# Tracing side-chain changes in a nanobody against a Lentzea protein

The target is a transcriptional activator domain-containing protein from Lentzea, or possibly one domain of it.

Target sequence: MCEAEITEVRARYVHNLLALGELRLVTADPVQAWRLADRALRLEPFEPRGHRLALAAALRARNPQRTAETRARVLDSLRQLGVRPDPATEILLRQSVSS

Starting nanobody (VHH): QVQLQESGGGLVQAGGSLRLSCAASGNTLSLGTMGWYRQAPGKERELVASISSGGSTNYADSVKGRFTISRDNAKNTVYLQMNSLKPEDTAVYYCAAASVPLAGSLARDLIAYMYWGQGTQVTVSS

The site is helical. Its nonpolar residues are Leu23, Leu25, Val26, Leu53, Ala56, Leu59, Pro87, Ala88, Ile91 and Leu92, and its polar or charged ones are His15, Glu22, Arg49, Arg52, Arg60, Arg94 and Gln95. Numbering is sequential along each chain and follows no antibody scheme.

All structures and binding effects here are computed rather than measured. Each variant is built from and compared with the reference, the best design so far. The first reference is the starting nanobody, which has no reliably predicted placement on the target.

## 1. L106N + M114L

Incorporating L106N + M114L, both in the binder's third variable loop (CDR3), is predicted to boost affinity greatly. A defined complex emerges. Asn106 hydrogen-bonds to the target's Arg60 and Val26 backbone, while Leu114 rests against target Glu22, Leu25 and Leu53 and makes a backbone hydrogen bond to Arg52. This variant alone cannot divide the credit, and both substitutions enter the reference.

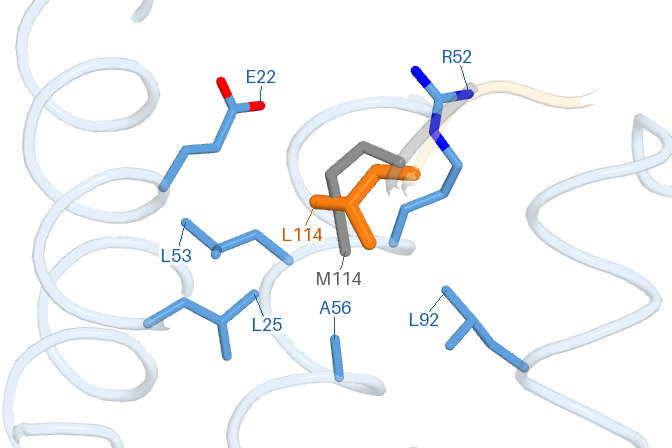
M114L near target Glu22, Leu25, Arg52 and Leu53, with the old side chain gray, the new one orange and target residues blue. Each close-up shows one of several predicted models, with close polar atoms joined by dashes; the text counts only contacts that most of the models share.

## 2. N106G + L110D

N106G + L110D, in CDR3, is worth a look because it sharply impairs predicted binding. The nanobody can no longer be placed reliably. Glycine lacks Asn106's hydrogen-bonding amide, and aspartate puts a charge where Leu110 lay against target Gln95. Either could be responsible.

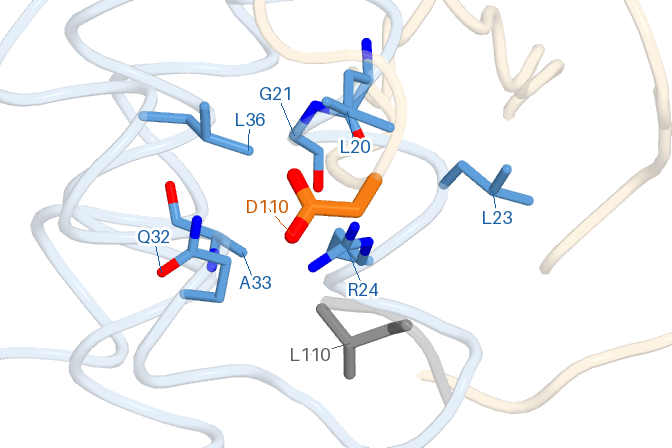
L110D, with the variant laid onto the earlier pose, and target residues including Leu23, Arg24 and Leu36.

## 3. L110Y + I111T

Following L110Y + I111T in CDR3, the target is expected to be bound far worse than by the reference. Tyr110 keeps the contact with target Gln95, adds a hydrogen bond to it and reaches Ile91. Thr111 retains isoleucine's contacts with target Leu59 and Arg60 and hydrogen-bonds to the latter, but loses Leu92. The added hydrogen bonds may not repay the lost nonpolar packing, although the tyrosine could also carry a cost.

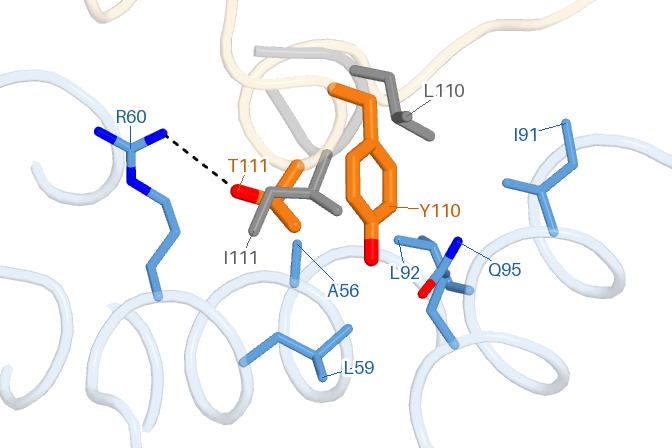
L110Y and I111T with target Leu59, Arg60, Ile91, Leu92 and Gln95.

## 4. S99T

Incorporating S99T in CDR3 is predicted to reduce affinity greatly. Serine and threonine both hydrogen-bond to target Glu22, so the contacts do not explain the loss. Perhaps threonine's branched side chain suits the loop's shape poorly.

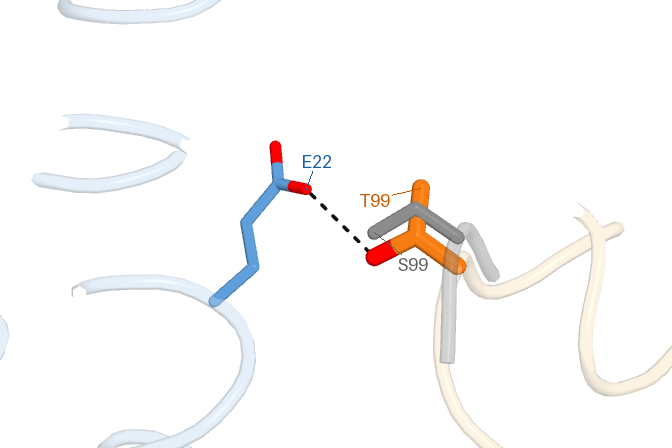
S99T beside target Glu22.

## 5. L102K

L102K, in CDR3, deserves a look because it severely impairs modelled binding. Leu102 lies against target Val26, whereas the lysine variant has no dependable pose. A charged side chain is probably a poor partner for that nonpolar spot.

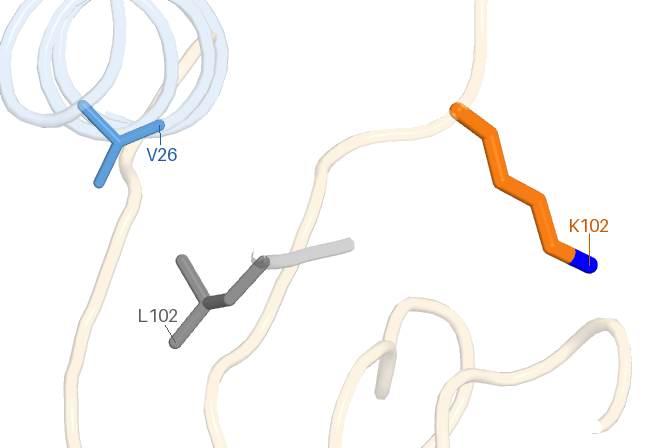
L102K and target Val26, with the variant laid onto the earlier pose.

## 6. N106P

Following N106P, the target is predicted to be bound far worse than by the reference, and the nanobody's position becomes uncertain. Proline has no side-chain amide to offer target Val26 and Arg60, and its ring may also distort the loop.

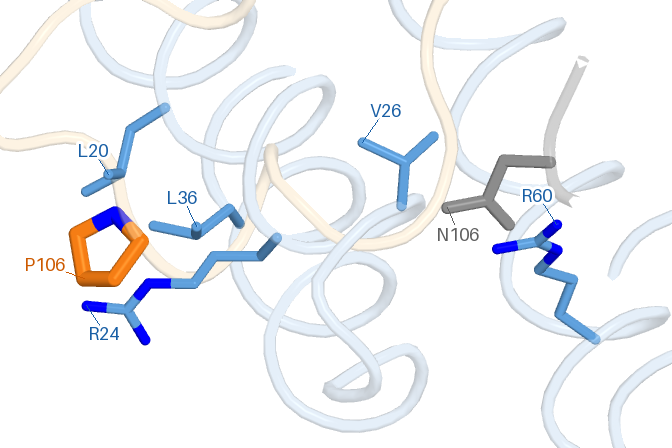
N106P, with the variant laid onto the earlier pose, and target residues including Val26 and Arg60.

## 7. I111V + A112G

Incorporating I111V + A112G in CDR3 is expected to reduce affinity steeply. In the reference, Ile111 meets target Leu59, Arg60 and Leu92, while Ala112 only grazes Val26 and Arg60. Trimming a carbon from each leaves no convincing complex, perhaps through thinner packing or a looser loop.

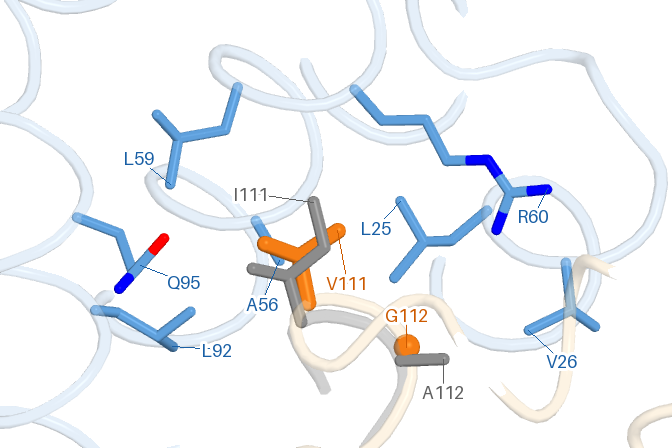
I111V and A112G with target Val26, Leu59, Arg60 and Leu92.

## 8. N106Y

N106Y merits attention because it strongly impairs predicted binding. Tyrosine still touches target Val26 and Arg60, but makes neither of asparagine's hydrogen bonds. Together with the proline result, this suggests that those bonds matter more than contact alone.

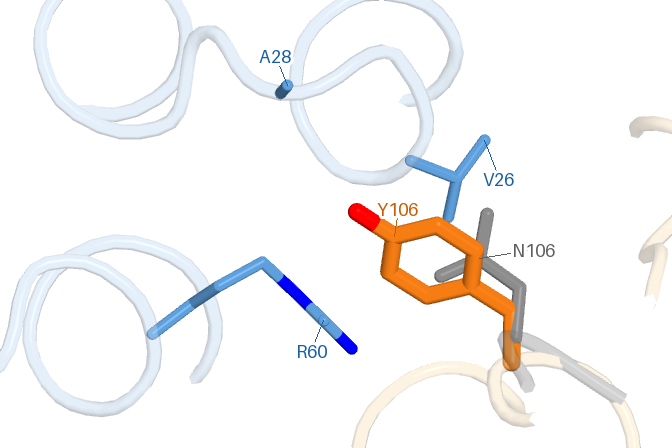
N106Y with target Val26, Ala28 and Arg60.

## 9. L102N + L110I

After L102N + L110I, computed binding is far worse than the reference's, with no trustworthy pose. Asparagine makes the partner of target Val26 polar, and isoleucine reshapes the partner of target Gln95. The first change echoes L102K, but the two effects cannot be separated.

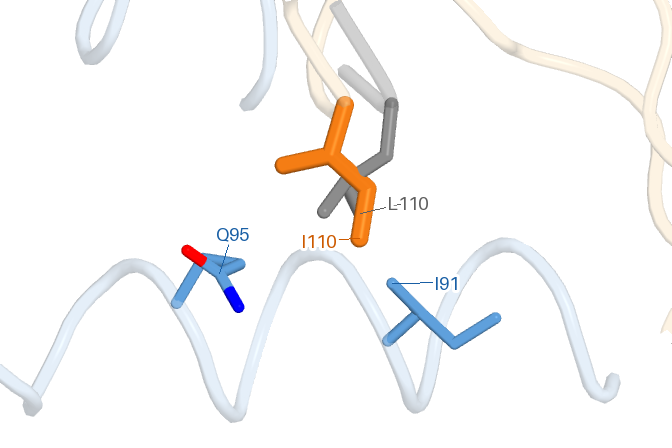
L110I with target Ile91 and Gln95.

## 10. L29Q + S99G

Incorporating L29Q, in the binder's CDR1 loop, together with S99G is predicted to reduce affinity greatly. Neither Leu29 nor Gln29 holds a steady target contact. The pose shifts, and Gly99 merely brushes target Gln95, whereas serine hydrogen-bonded to Glu22. Binder Gln1 also loses its hydrogen bond to target Glu47. The serine hydroxyl may help position the loop, though S99T suggests a hydroxyl alone is not enough.

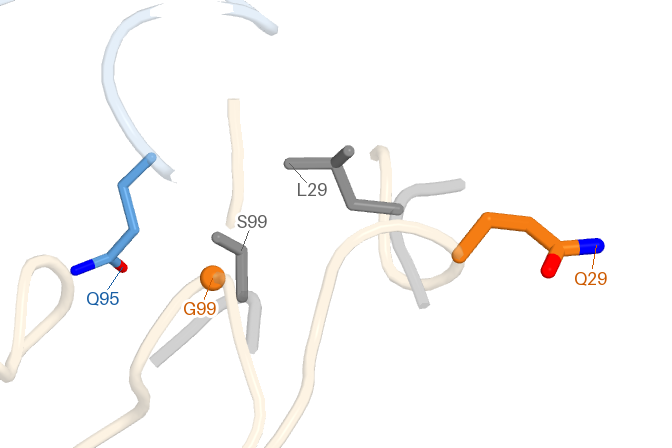
L29Q and S99G with target Gln95, the old binder laid onto the new pose.

## 11. A112D + L114Y

A112D + L114Y is worth examining because it badly impairs predicted binding. No reliable complex remains. Aspartate might seem a natural partner for target Arg60, but Ala112 also borders the target's nonpolar Val26, and tyrosine may be too bulky for Leu114's place.

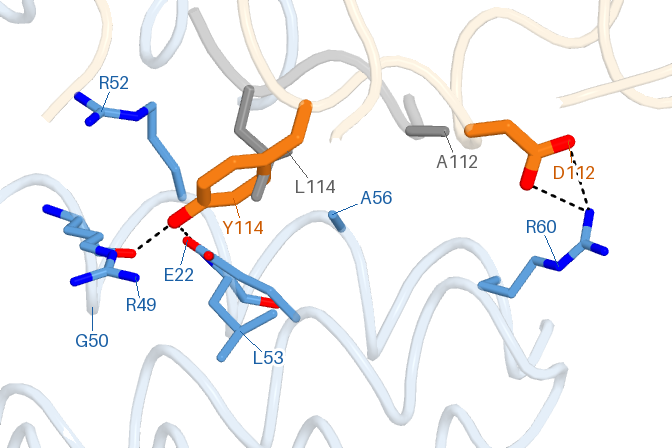
A112D and L114Y with target Glu22, Arg52, Leu53 and Arg60.

## 12. L110T + L114F

Following L110T + L114F, the target is expected to be bound far more weakly than by the reference, in no well-defined orientation. Threonine offers target Gln95 less surface than leucine does, and phenylalanine may fit poorly among target Glu22, Leu25 and Leu53. Neither effect is isolated.

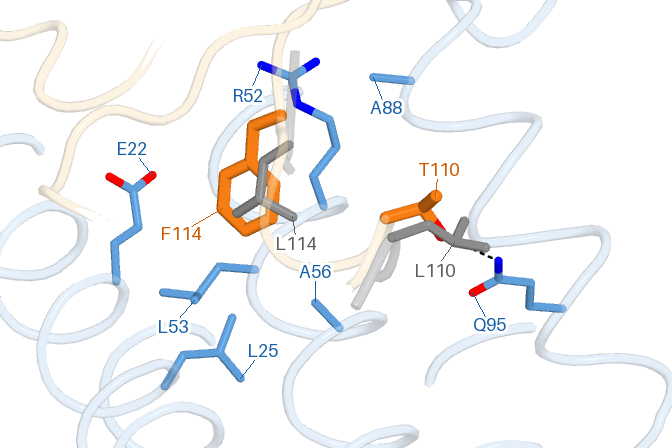
L110T and L114F with target Glu22, Leu25, Leu53 and Gln95.

## 13. N106T + L114Y

Incorporating N106T + L114Y cuts predicted affinity sharply and leaves the placement uncertain. Threonine may be too short to reproduce asparagine's bonds to target Val26 and Arg60, and tyrosine again puts a ring in Leu114's place.

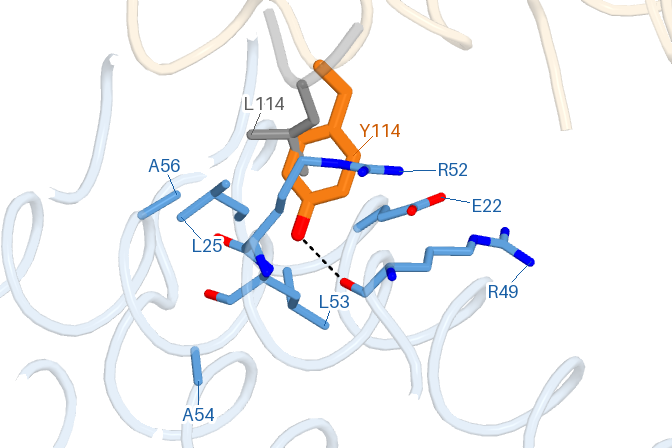
L114Y with target Glu22, Leu25, Arg52 and Leu53.

## 14. L29Y + L114F

L29Y + L114F is worth a look because it greatly impairs modelled binding. Tyr29, like leucine, finds no steady partner. Phe114 keeps the interactions with target Glu22, Arg52 and Leu53 but trades Leu25 for Ala56, while binder Val100 gains contact with target Glu22. Losing Leu25 is a plausible cost, though Tyr29 may contribute.

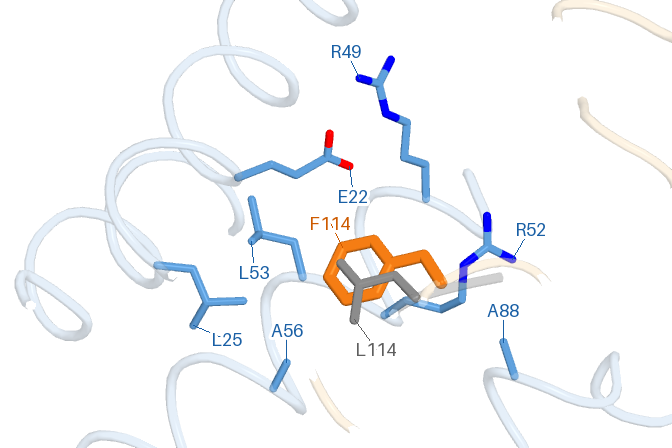
L114F with target Glu22, Leu25, Arg52, Leu53 and Ala56.

## 15. L29F + A107V

Following L29F + A107V, the target is predicted to be bound better than by the reference. Phe29 settles against target His15 and Arg49, where leucine had no lasting contact. Binder position 107, in CDR3, has no steady contact before or after. Aromatic rings pair well with histidine and arginine, so Phe29 is the likelier contributor, but it is not tested alone. Both substitutions join the reference.

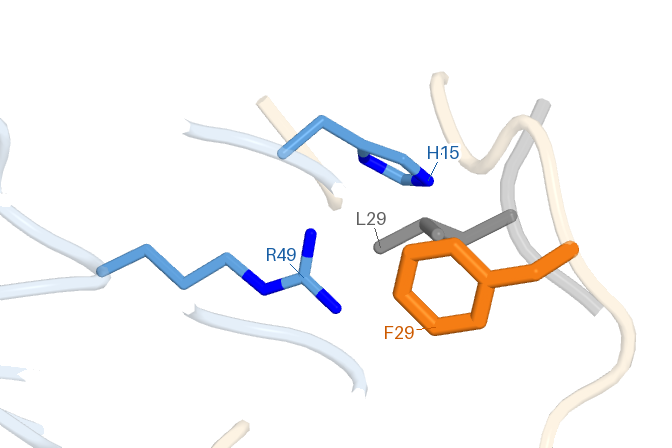
L29F with target His15 and Arg49.

## 16. L114M

Incorporating L114M, which restores the starting residue, is predicted to reduce affinity greatly. Like phenylalanine, methionine keeps the backbone bond to target Arg52 and touches Ala56 instead of Leu25. Binder Tyr115 also loses its hydrogen bond to target Glu22. This single substitution isolates the value of Leu114, whose compact branched shape probably seats this stretch of the loop.

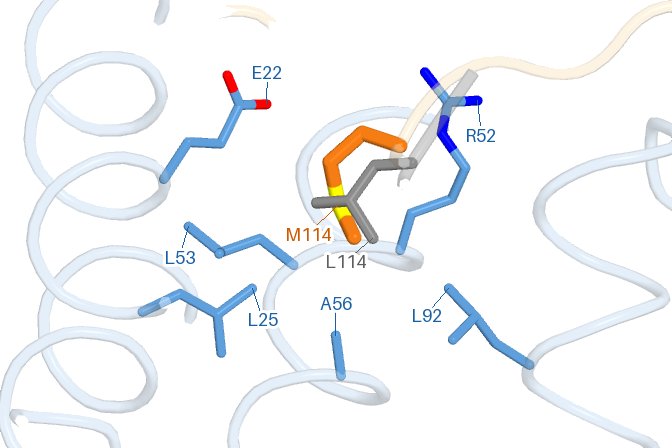
L114M with target Glu22, Leu25, Arg52, Leu53 and Ala56.

## 17. A112L

A112L deserves a look because it improves predicted binding. Where alanine only skimmed target Val26 and Arg60, leucine packs against Leu25 and Arg60. Binder Asp109 loses its salt bridge to target Arg60, and binder Leu114 loses contact with target Leu25. The new packing apparently outweighs both losses, perhaps because Leu112 now covers Leu25 itself. The substitution is kept.

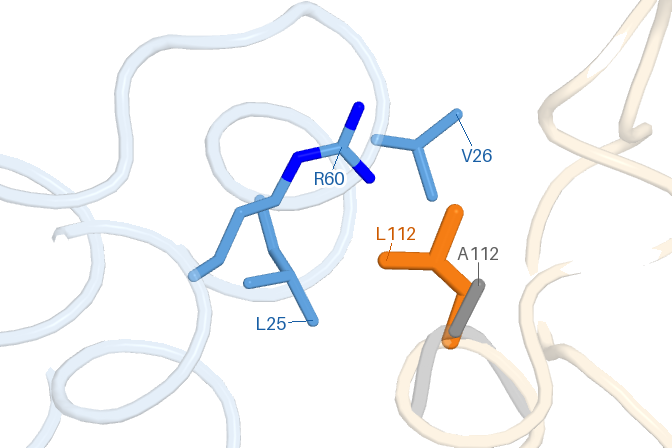
A112L with target Leu25, Val26 and Arg60.

## The resulting design and what the target wants

Variant 17 is the best overall. It carries L29F + L106N + A107V + A112L + M114L, has a confidently modelled interface and is predicted to bind far better than the start.

Final sequence: QVQLQESGGGLVQAGGSLRLSCAASGNTFSLGTMGWYRQAPGKERELVASISSGGSTNYADSVKGRFTISRDNAKNTVYLQMNSLKPEDTAVYYCAAASVPLAGSNVRDLILYLYWGQGTQVTVSS

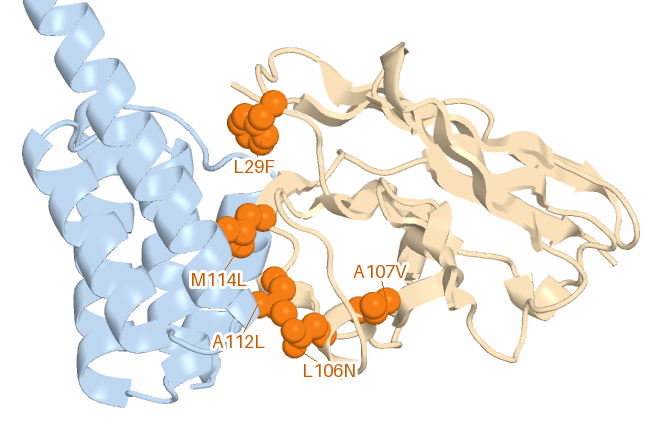
The whole final complex, with the target pale blue, the binder pale orange and side chains that differ from the start as orange spheres.

The predictions favor an interface carried mainly by CDR3, with aliphatic side chains doing much of the packing. Leu102 covers target Val26, Ile111 meets target Leu59, Arg60, Leu92 and Gln95, Leu112 covers target Leu25 and Arg60, and Leu114 fits against target Glu22 and Leu53. Val100 adds contact with target Leu23 and Val26, and Leu110 now lies on target Ile91.

The favored polar residues are specific: Ser99 for target Glu22, and Asn106 for the target's Arg60 and Val26 backbone. In CDR1, the predictions lean toward phenylalanine at position 29, against target Arg49.

Other contacts remain untested. Binder Tyr115 hydrogen-bonds to target Glu22 and Arg49, and the framework's Arg45, Trp116 and Gln118 together cover target Pro87, Ala88 and Ile91, although Arg45 sits near the like-charged target Arg94.

The predictions argue against lysine at binder position 102, threonine at 99, proline or tyrosine at 106, and methionine at 114. Aromatic rings at 114, smaller residues at 111, glycine or aspartate at 112 and replacements for Leu110 also fare poorly, though they appear only alongside other substitutions.